An isoleucine on a loop of the target lay at the heart of this site, ringed by binder side chains. The target was a blue (type 1) copper domain-containing protein from Nitrososphaerota, and the binder was a nanobody. Every structure and every change in binding here was computed, and none was measured.

The target sequence: MEEAPMEEAPMEEAPMEPETVEVSIPKGTSTPGCEANEKCFIPSTVTTSVGSTVIWTNDDSAAHTVTSGTAVNGPDGVFDSSILMSGKTFEHTFDEAGSYDYFCVVHPWMTGKVIVV

The starting nanobody: QVQLVESGGGLVQAGGSLRLSCAASERLSSIAIMGWFRQAPGKEREFVAAILLSNGSTDYADSVKGRFTISRDNNKNTISLQMNSLKPEDTAVYYCAALSKEDVGSSGGEFDHWGQGTQVTVSS

Folding the sequences together gives this model.
Amino acid sequence: MEEAPMEEAPMEEAPMEPETVEVSIPKGTSTPGCEANEKCFIPSTVTTSVGSTVIWTNDDSAAHTVTSGTAVNGPDGVFDSSILMSGKTFEHTFDEAGSYDYFCVVHPWMTGKVIVV
Amino acid sequence: QVQLVESGGGLVQAGGSLRLSCAASERLSSIAIMGWFRQAPGKEREFVAAILLSNGSTDYADSVKGRFTISRDNNKNTISLQMNSLKPEDTAVYYCAALSKEDVGSSGGEFDHWGQGTQVTVSS
Repeated sequence: MEEAPMEEAPMEEAPMEPETVEVSIPKGTSTPGCEANEKCFIPSTVTTSVGSTVIWTNDDSAAHTVTSGTAVNGPDGVFDSSILMSGKTFEHTFDEAGSYDYFCVVHPWMTGKVIVV
Repeated sequence: QVQLVESGGGLVQAGGSLRLSCAASERLSSIAIMGWFRQAPGKEREFVAAILLSNGSTDYADSVKGRFTISRDNNKNTISLQMNSLKPEDTAVYYCAALSKEDVGSSGGEFDHWGQGTQVTVSS
């Protein structure tokens, strides 16, 4: 008896499970230039599901922050890593759907986004 | 040019406390980040603590978390390092360091101003 058209459950057909997503702050981002190609945070845009955790690692030698908001409007209070020295990590679990801009307070050209669906 | 002068080092018994101070030649509002590093004999200089001067947020090396506290005094243009529960392993020359706001974005962009250091010796 052949299996009916049963597929492995692709992510798009079943409710998404919470996941852990990693974002790097790569070397050289303390000098302007990474923003031209959206490479100040890699990946620059994360799309994930409610309940997921994003982990940022500062892979640069300079200090950075991961601060929700925009450079123009300032921090919006949703999350803030504080100062994040080289090699340190920051994580945040997103319990609500939405679009979350973030930036580095020290290097405001550095921007990223988390989209939670 | 920001100039940094440390003070407060000395000899202390294990379990004791010291408070280091670092005076900056400019207002702290012109500085993005200040911090403390240390270098023990025969070892490389290592990070101890840092403070982001725009909002007062801090970071610490794991080896000093819970024992050391970095703070600032904007009126005196100083930062301090309160060191509690000192261990012989904390023996080092302690350096104050800064990244000036005008230097943000230049190549080499970590800490670019350093003090001369102050000796801390913790005896058992």

Numbering ran sequentially along each chain, with no antibody scheme, making that isoleucine Ile83. The binder's Ile33, Leu52, Ser57 and Asp59 gathered around it, while Phe47 and Phe111 rested against target Met85. Each variant was compared with the reference, the best design so far, which was initially the starting nanobody.

We begin in CDR3 with p.Glu110Ser, which was predicted to destabilize the complex severely. The glutamate had hydrogen-bonded to target Ser61 and lain against Ser61 and Ala62; with serine, the nanobody could not be placed reliably. Serine was probably too short to reach that loop.

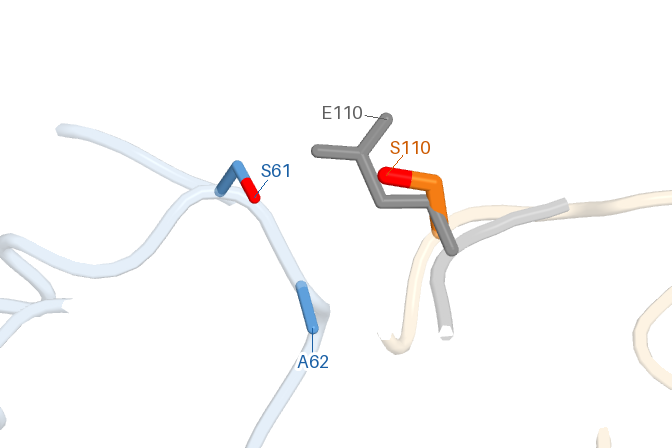
The site of p.Glu110Ser, with the old side chain in gray, the new one in orange, and target Ser61 and Ala62 in blue. Each close-up shows one of several predicted models, with close polar atoms joined by dashes; the description keeps to bonds found in a majority of the models.

With p.Gly105Val and p.Gly109Asn, also in CDR3, the modelled interaction got much weaker. Gly105 had grazed target Ser30, Thr31, Pro32 and Trp109, and Gly109 had grazed Ser30 and Ala62. No dependable binding mode remained. Glycine permits tight turns and close approaches, so either new side chain might have disturbed the loop.

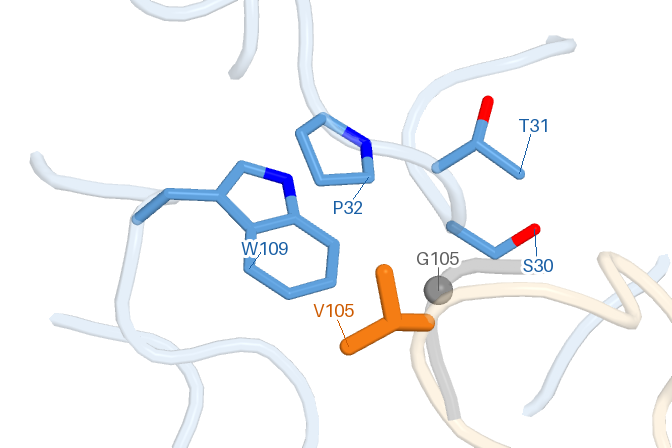
Replacement p.Gly105Val beside target Ser30, Thr31, Pro32 and Trp109.

The CDR3 pair p.Val104Ala and p.Gly109Arg was expected to reduce affinity sharply. Val104 had packed against target Val106 and Trp109, whereas alanine made a backbone hydrogen bond to His107; the arginine only skimmed Ser61 and Ala62. Elsewhere, binder Leu52, Thr58 and Gly108 gained contacts, but Ser57 and Asp59 lost their hydrogen bonds to the target backbone. The gains apparently could not offset the losses.

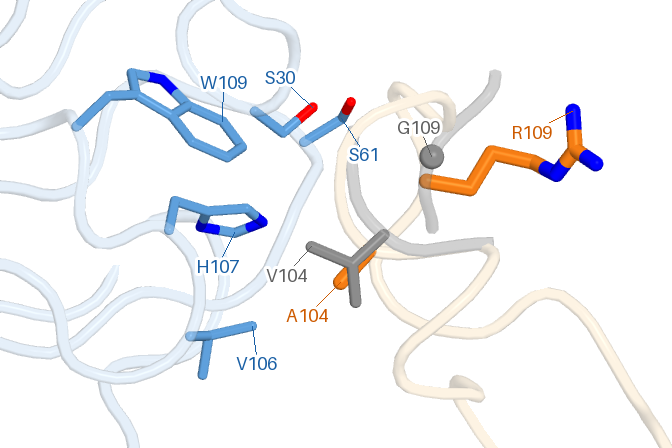
Replacements p.Val104Ala and p.Gly109Arg with target Ser30, Ser61, Val106, His107 and Trp109.

What about p.Ser106Pro? The modelled interface deteriorated badly. This CDR3 serine had only brushed target Thr31, yet proline left the binder's placement uncertain. So faint a contact explained little, and proline's constrained backbone may have reshaped the loop.

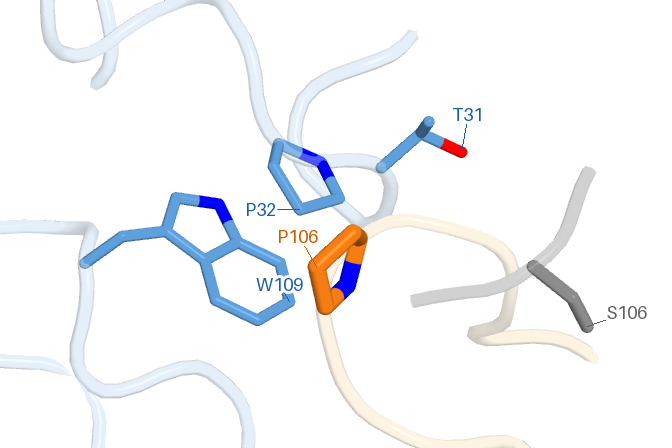
Replacement p.Ser106Pro, overlaid on the reference pose, near target Thr31, Pro32 and Trp109.

Over in CDR2, p.Ser54Asn made the modelled interaction far weaker. Serine had just reached target Val105, and the asparagine variant had no trustworthy pose. A larger polar group may have been a poor neighbour for that nonpolar side chain.

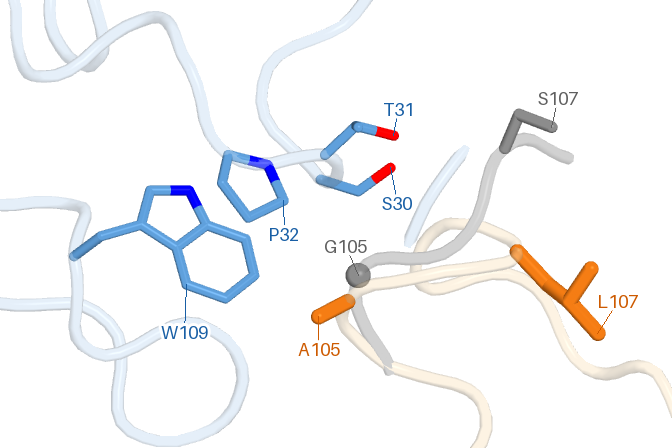
Replacement p.Ser54Asn beside target Val105.

Back in CDR3, p.Gly105Ala with p.Ser107Leu was predicted to destabilize the complex greatly. Alanine did settle against target Pro32, but leucine lost the serine's light touch on Thr31. Further away, binder Ile33 lost its packing with target Ile83, Ser57 its hydrogen bond there, and Val104 its packing with Val106. A gain at the edge seemed to come at the centre's expense.

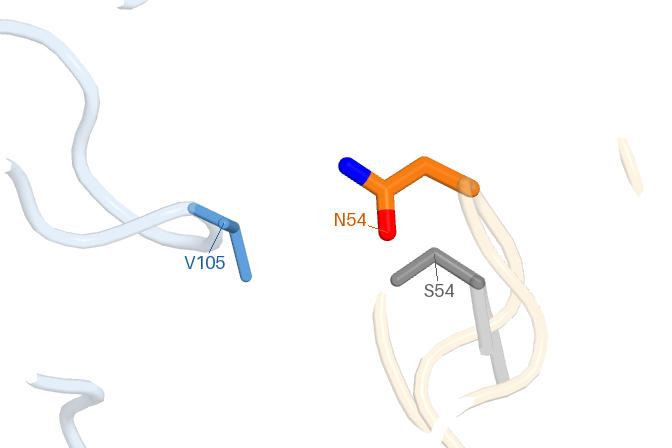
Replacements p.Gly105Ala and p.Ser107Leu with target Ser30, Thr31, Pro32 and Trp109.

When p.Ser57Phe in CDR2 accompanied p.Gly105Thr in CDR3, the modelled interface deteriorated steeply. Ser57 had nestled against target Ser82 and hydrogen-bonded to the Ile83 backbone, a bond that a phenyl ring cannot supply. No convincing arrangement emerged, though the loss of the glycine could equally have been responsible.

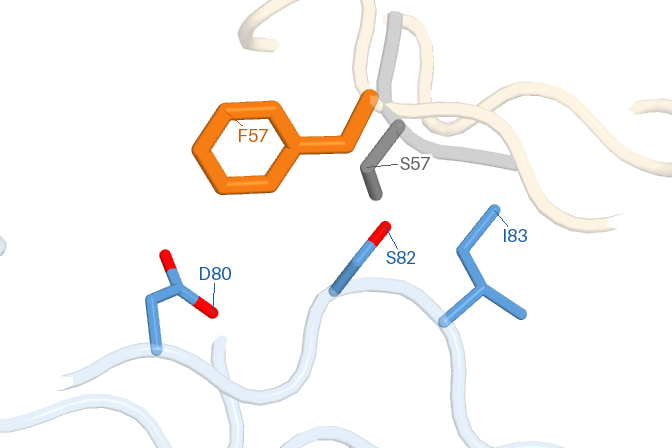
Replacement p.Ser57Phe with target Asp80, Ser82 and Ile83.

In CDR1, p.Ala32Met was predicted to stabilize the complex. Alanine had made no consistent contact, while methionine reached target Val106. Its long, flexible, nonpolar chain plausibly covered hydrophobic surface that a methyl group could not. Binder Val104 gave up its own packing with Val106, and Glu110 its packing with Ser61, but this variant became the reference, and Met32 was carried forward.

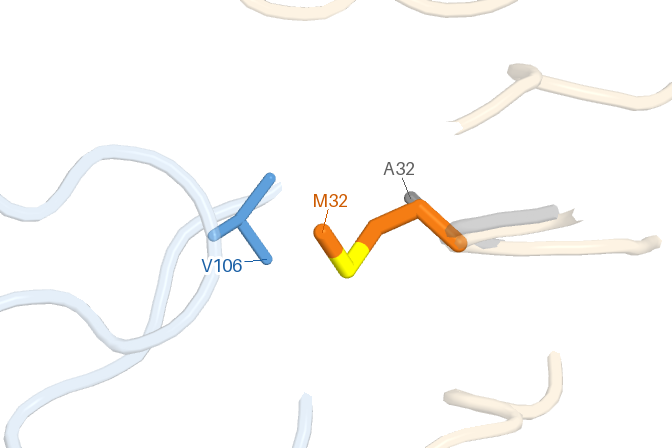
Replacement p.Ala32Met beside target Val106.

On that background, the CDR2 pair p.Ile51Trp and p.Asp59Tyr was expected to reduce affinity drastically. Ile51 had scarcely met target Ile83. Asp59, however, had packed against Ile83, Met85 and Lys88, hydrogen-bonded to the Met85 backbone and formed a salt bridge with Lys88. The variant could not be positioned with confidence, perhaps because of the lost charge, the added aromatic bulk, or both.

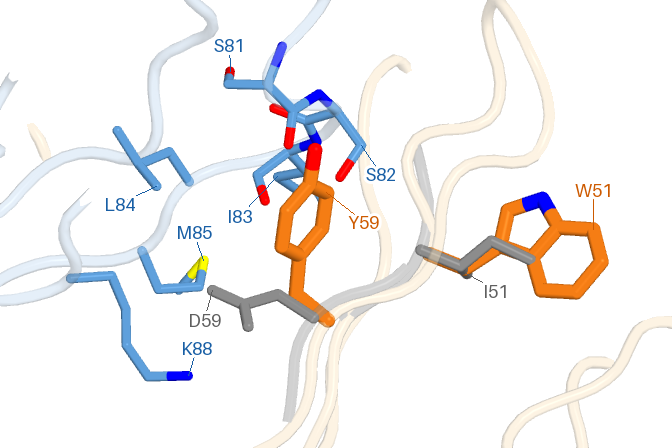
Replacements p.Ile51Trp and p.Asp59Tyr, overlaid on the reference pose, with target Ser81 through Met85 and Lys88.

Next door, p.Leu52Ala left the modelled interaction much weaker. Leucine had leaned on target Ile83, and with alanine no reliable complex was found. Because this replacement came alone, it suggested that the hydrophobic contact between those branched side chains mattered.

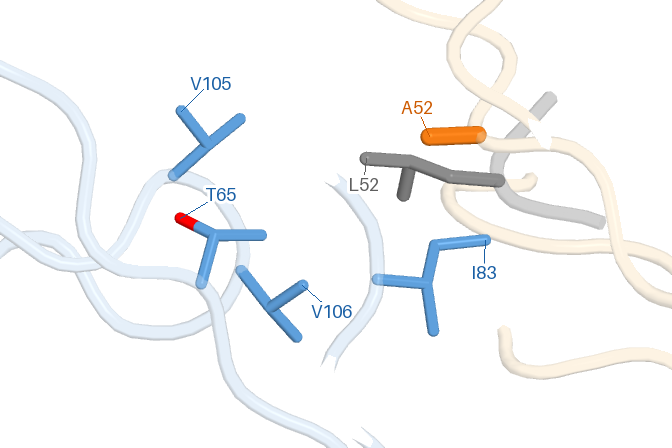
Replacement p.Leu52Ala with target Thr65, Ile83, Val105 and Val106.

Combining p.Gly105Glu and p.Phe111Tyr in CDR3 was predicted to destabilize the complex heavily. Phe111 had packed against target Met85, and the variant's binding mode was unresolved. A hydroxyl near that methionine, or a charged side chain in the glycine's place near target Pro32 and Trp109, might have been hard to accommodate.

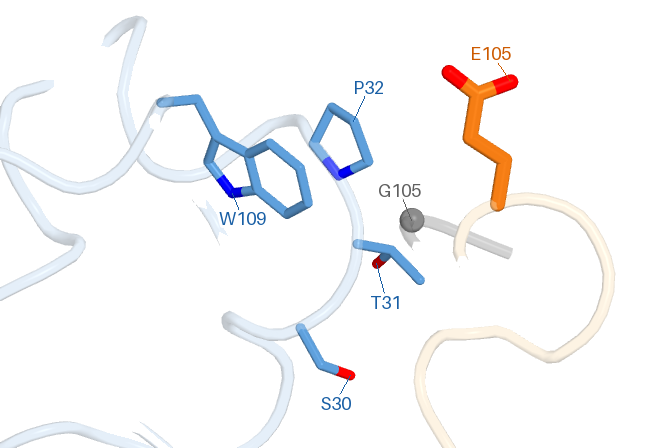
Replacement p.Gly105Glu, overlaid on the reference pose, near target Ser30, Thr31, Pro32 and Trp109.

With p.Ser54Lys in CDR2 and p.Gly105Pro in CDR3, the modelled interface deteriorated markedly. Lysine still brushed target Val105, and proline kept a glancing contact with Pro32 alone. These small differences did not explain so large an effect.

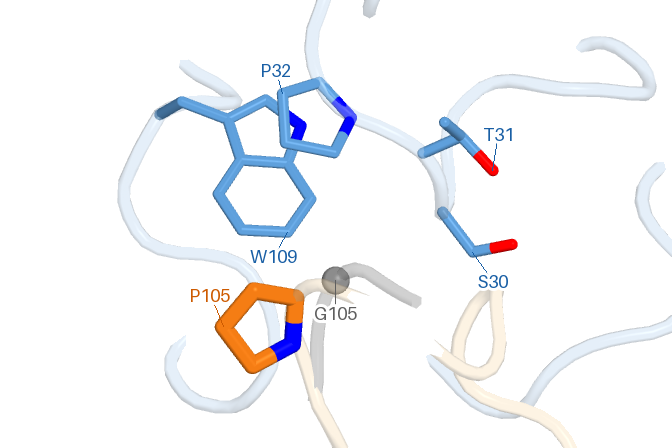
Replacement p.Gly105Pro with target Ser30, Thr31, Pro32 and Trp109.

Another CDR3 pair, p.Ser106Gly and p.Glu110Met, was expected to reduce affinity by a wide margin. Glycine lost the serine's faint contact with target Thr31. Methionine lay against target Ser61 where glutamate had lain against Ala62, and binder Asp59 stopped packing with target Lys88. A looser loop or the missing carboxylate could have contributed.

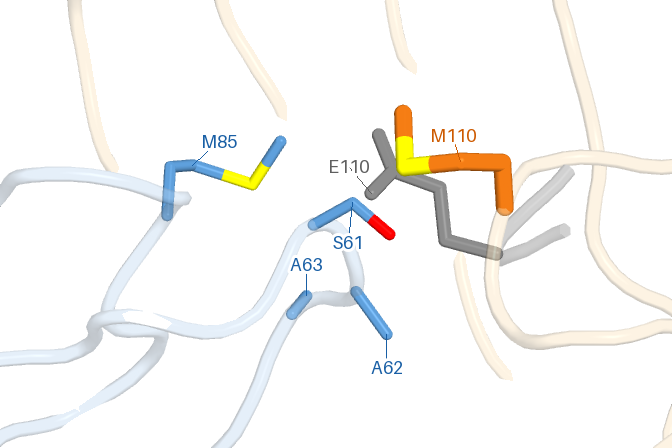
Replacement p.Glu110Met with target Ser61, Ala62, Ala63 and Met85.

Pairing p.Ile33Thr in CDR1 with p.Gly105Thr in CDR3 made the modelled interaction far weaker. Ile33 had bridged target Ile83 and Val106, and the variant found no well-defined position. A smaller, more polar threonine would probably cover that patch less well, although its effect could not be separated from that of replacing the glycine.

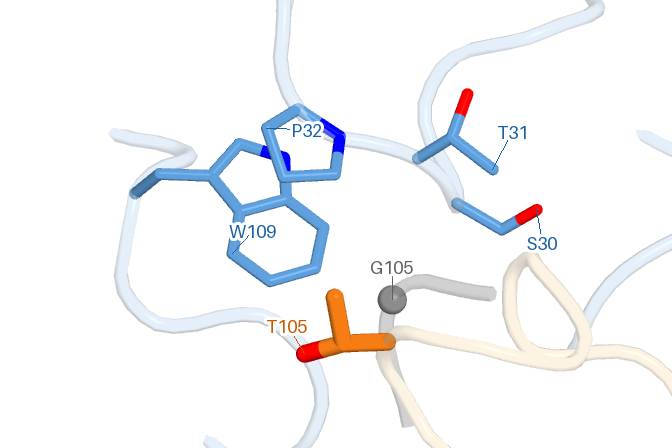
Replacement p.Gly105Thr, overlaid on the reference pose, near target Ser30, Thr31, Pro32 and Trp109.

In CDR2, p.Leu52Phe together with p.Asp59Pro was predicted to destabilize the complex profoundly. Both original residues had contacted target Ile83, and no credible pose survived. Proline could not reproduce the aspartate's hydrogen bond or salt bridge, and the rigid phenyl ring may have fitted poorly in the leucine's space.

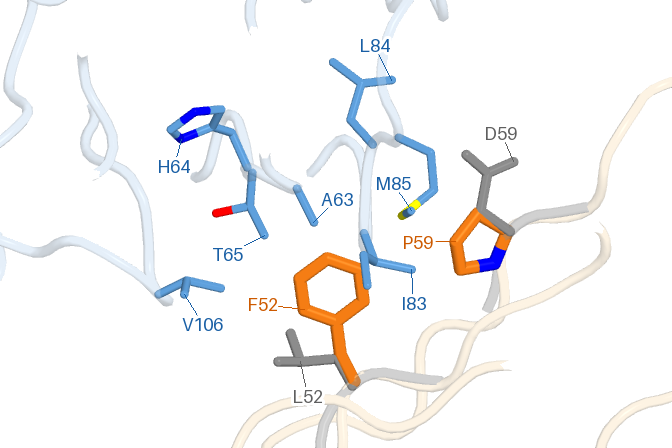
Replacements p.Leu52Phe and p.Asp59Pro, overlaid on the reference pose, with target residues including Thr65, Ile83, Met85 and Val106.

With p.Ser54Val in CDR2 and p.Asp112Ser in CDR3, the modelled interface improved. Valine, like serine, only grazed target Val105, and binder position 112 had no lasting contact before or after. Meanwhile, Glu110 regained its packing with target Ser61. A compact nonpolar neighbour may have suited Val105, but the contacts explained little, and neither replacement could take the credit alone. Both were kept in the new reference.

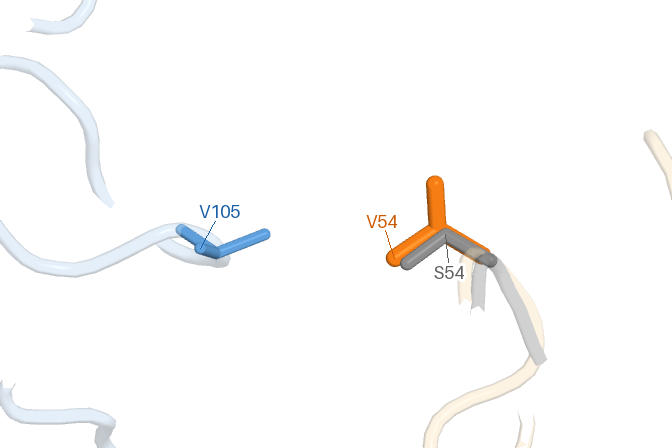
Replacement p.Ser54Val beside target Val105.

That made the best design overall the one carrying p.Ala32Met, p.Ser54Val and p.Asp112Ser. Together they were expected to enhance affinity greatly over the start, and the interface was predicted with confidence.

Its sequence: QVQLVESGGGLVQAGGSLRLSCAASERLSSIMIMGWFRQAPGKEREFVAAILLVNGSTDYADSVKGRFTISRDNNKNTISLQMNSLKPEDTAVYYCAALSKEDVGSSGGEFSHWGQGTQVTVSS

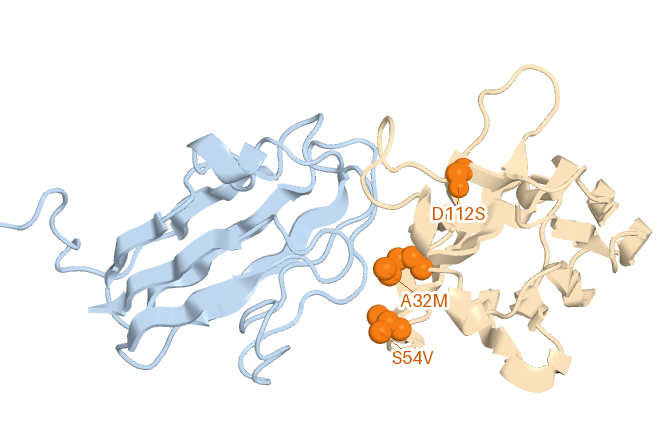
The whole final complex, with the target in pale blue, the binder in pale orange, and side chains that differ from the start as orange spheres.

So what did this target want from a binder? The predictions favored hydrophobic cover for target Ile83, Met85, Val106 and Trp109, supplied by branched side chains at binder positions 33, 52 and 104, phenylalanines at 47 and 111, and methionine's reach at 32. Around that core they favored well-placed polar groups: binder Ser57 facing the Ile83 backbone, Asp59 facing the Met85 backbone and Lys88, and Glu110 facing Ser61, with the Tyr60 backbone also bonding to target Lys88.

They disfavored shortening binder Leu52 or Glu110, proline at 106, and asparagine at 54, where serine or valine was accommodated. Every variant that replaced binder Gly105 also fared far worse, though always alongside another replacement, so keeping that glycine was the cautious reading. Above all, the predictions favored extending nonpolar contact while leaving the packing and hydrogen bonds around target Ile83 intact.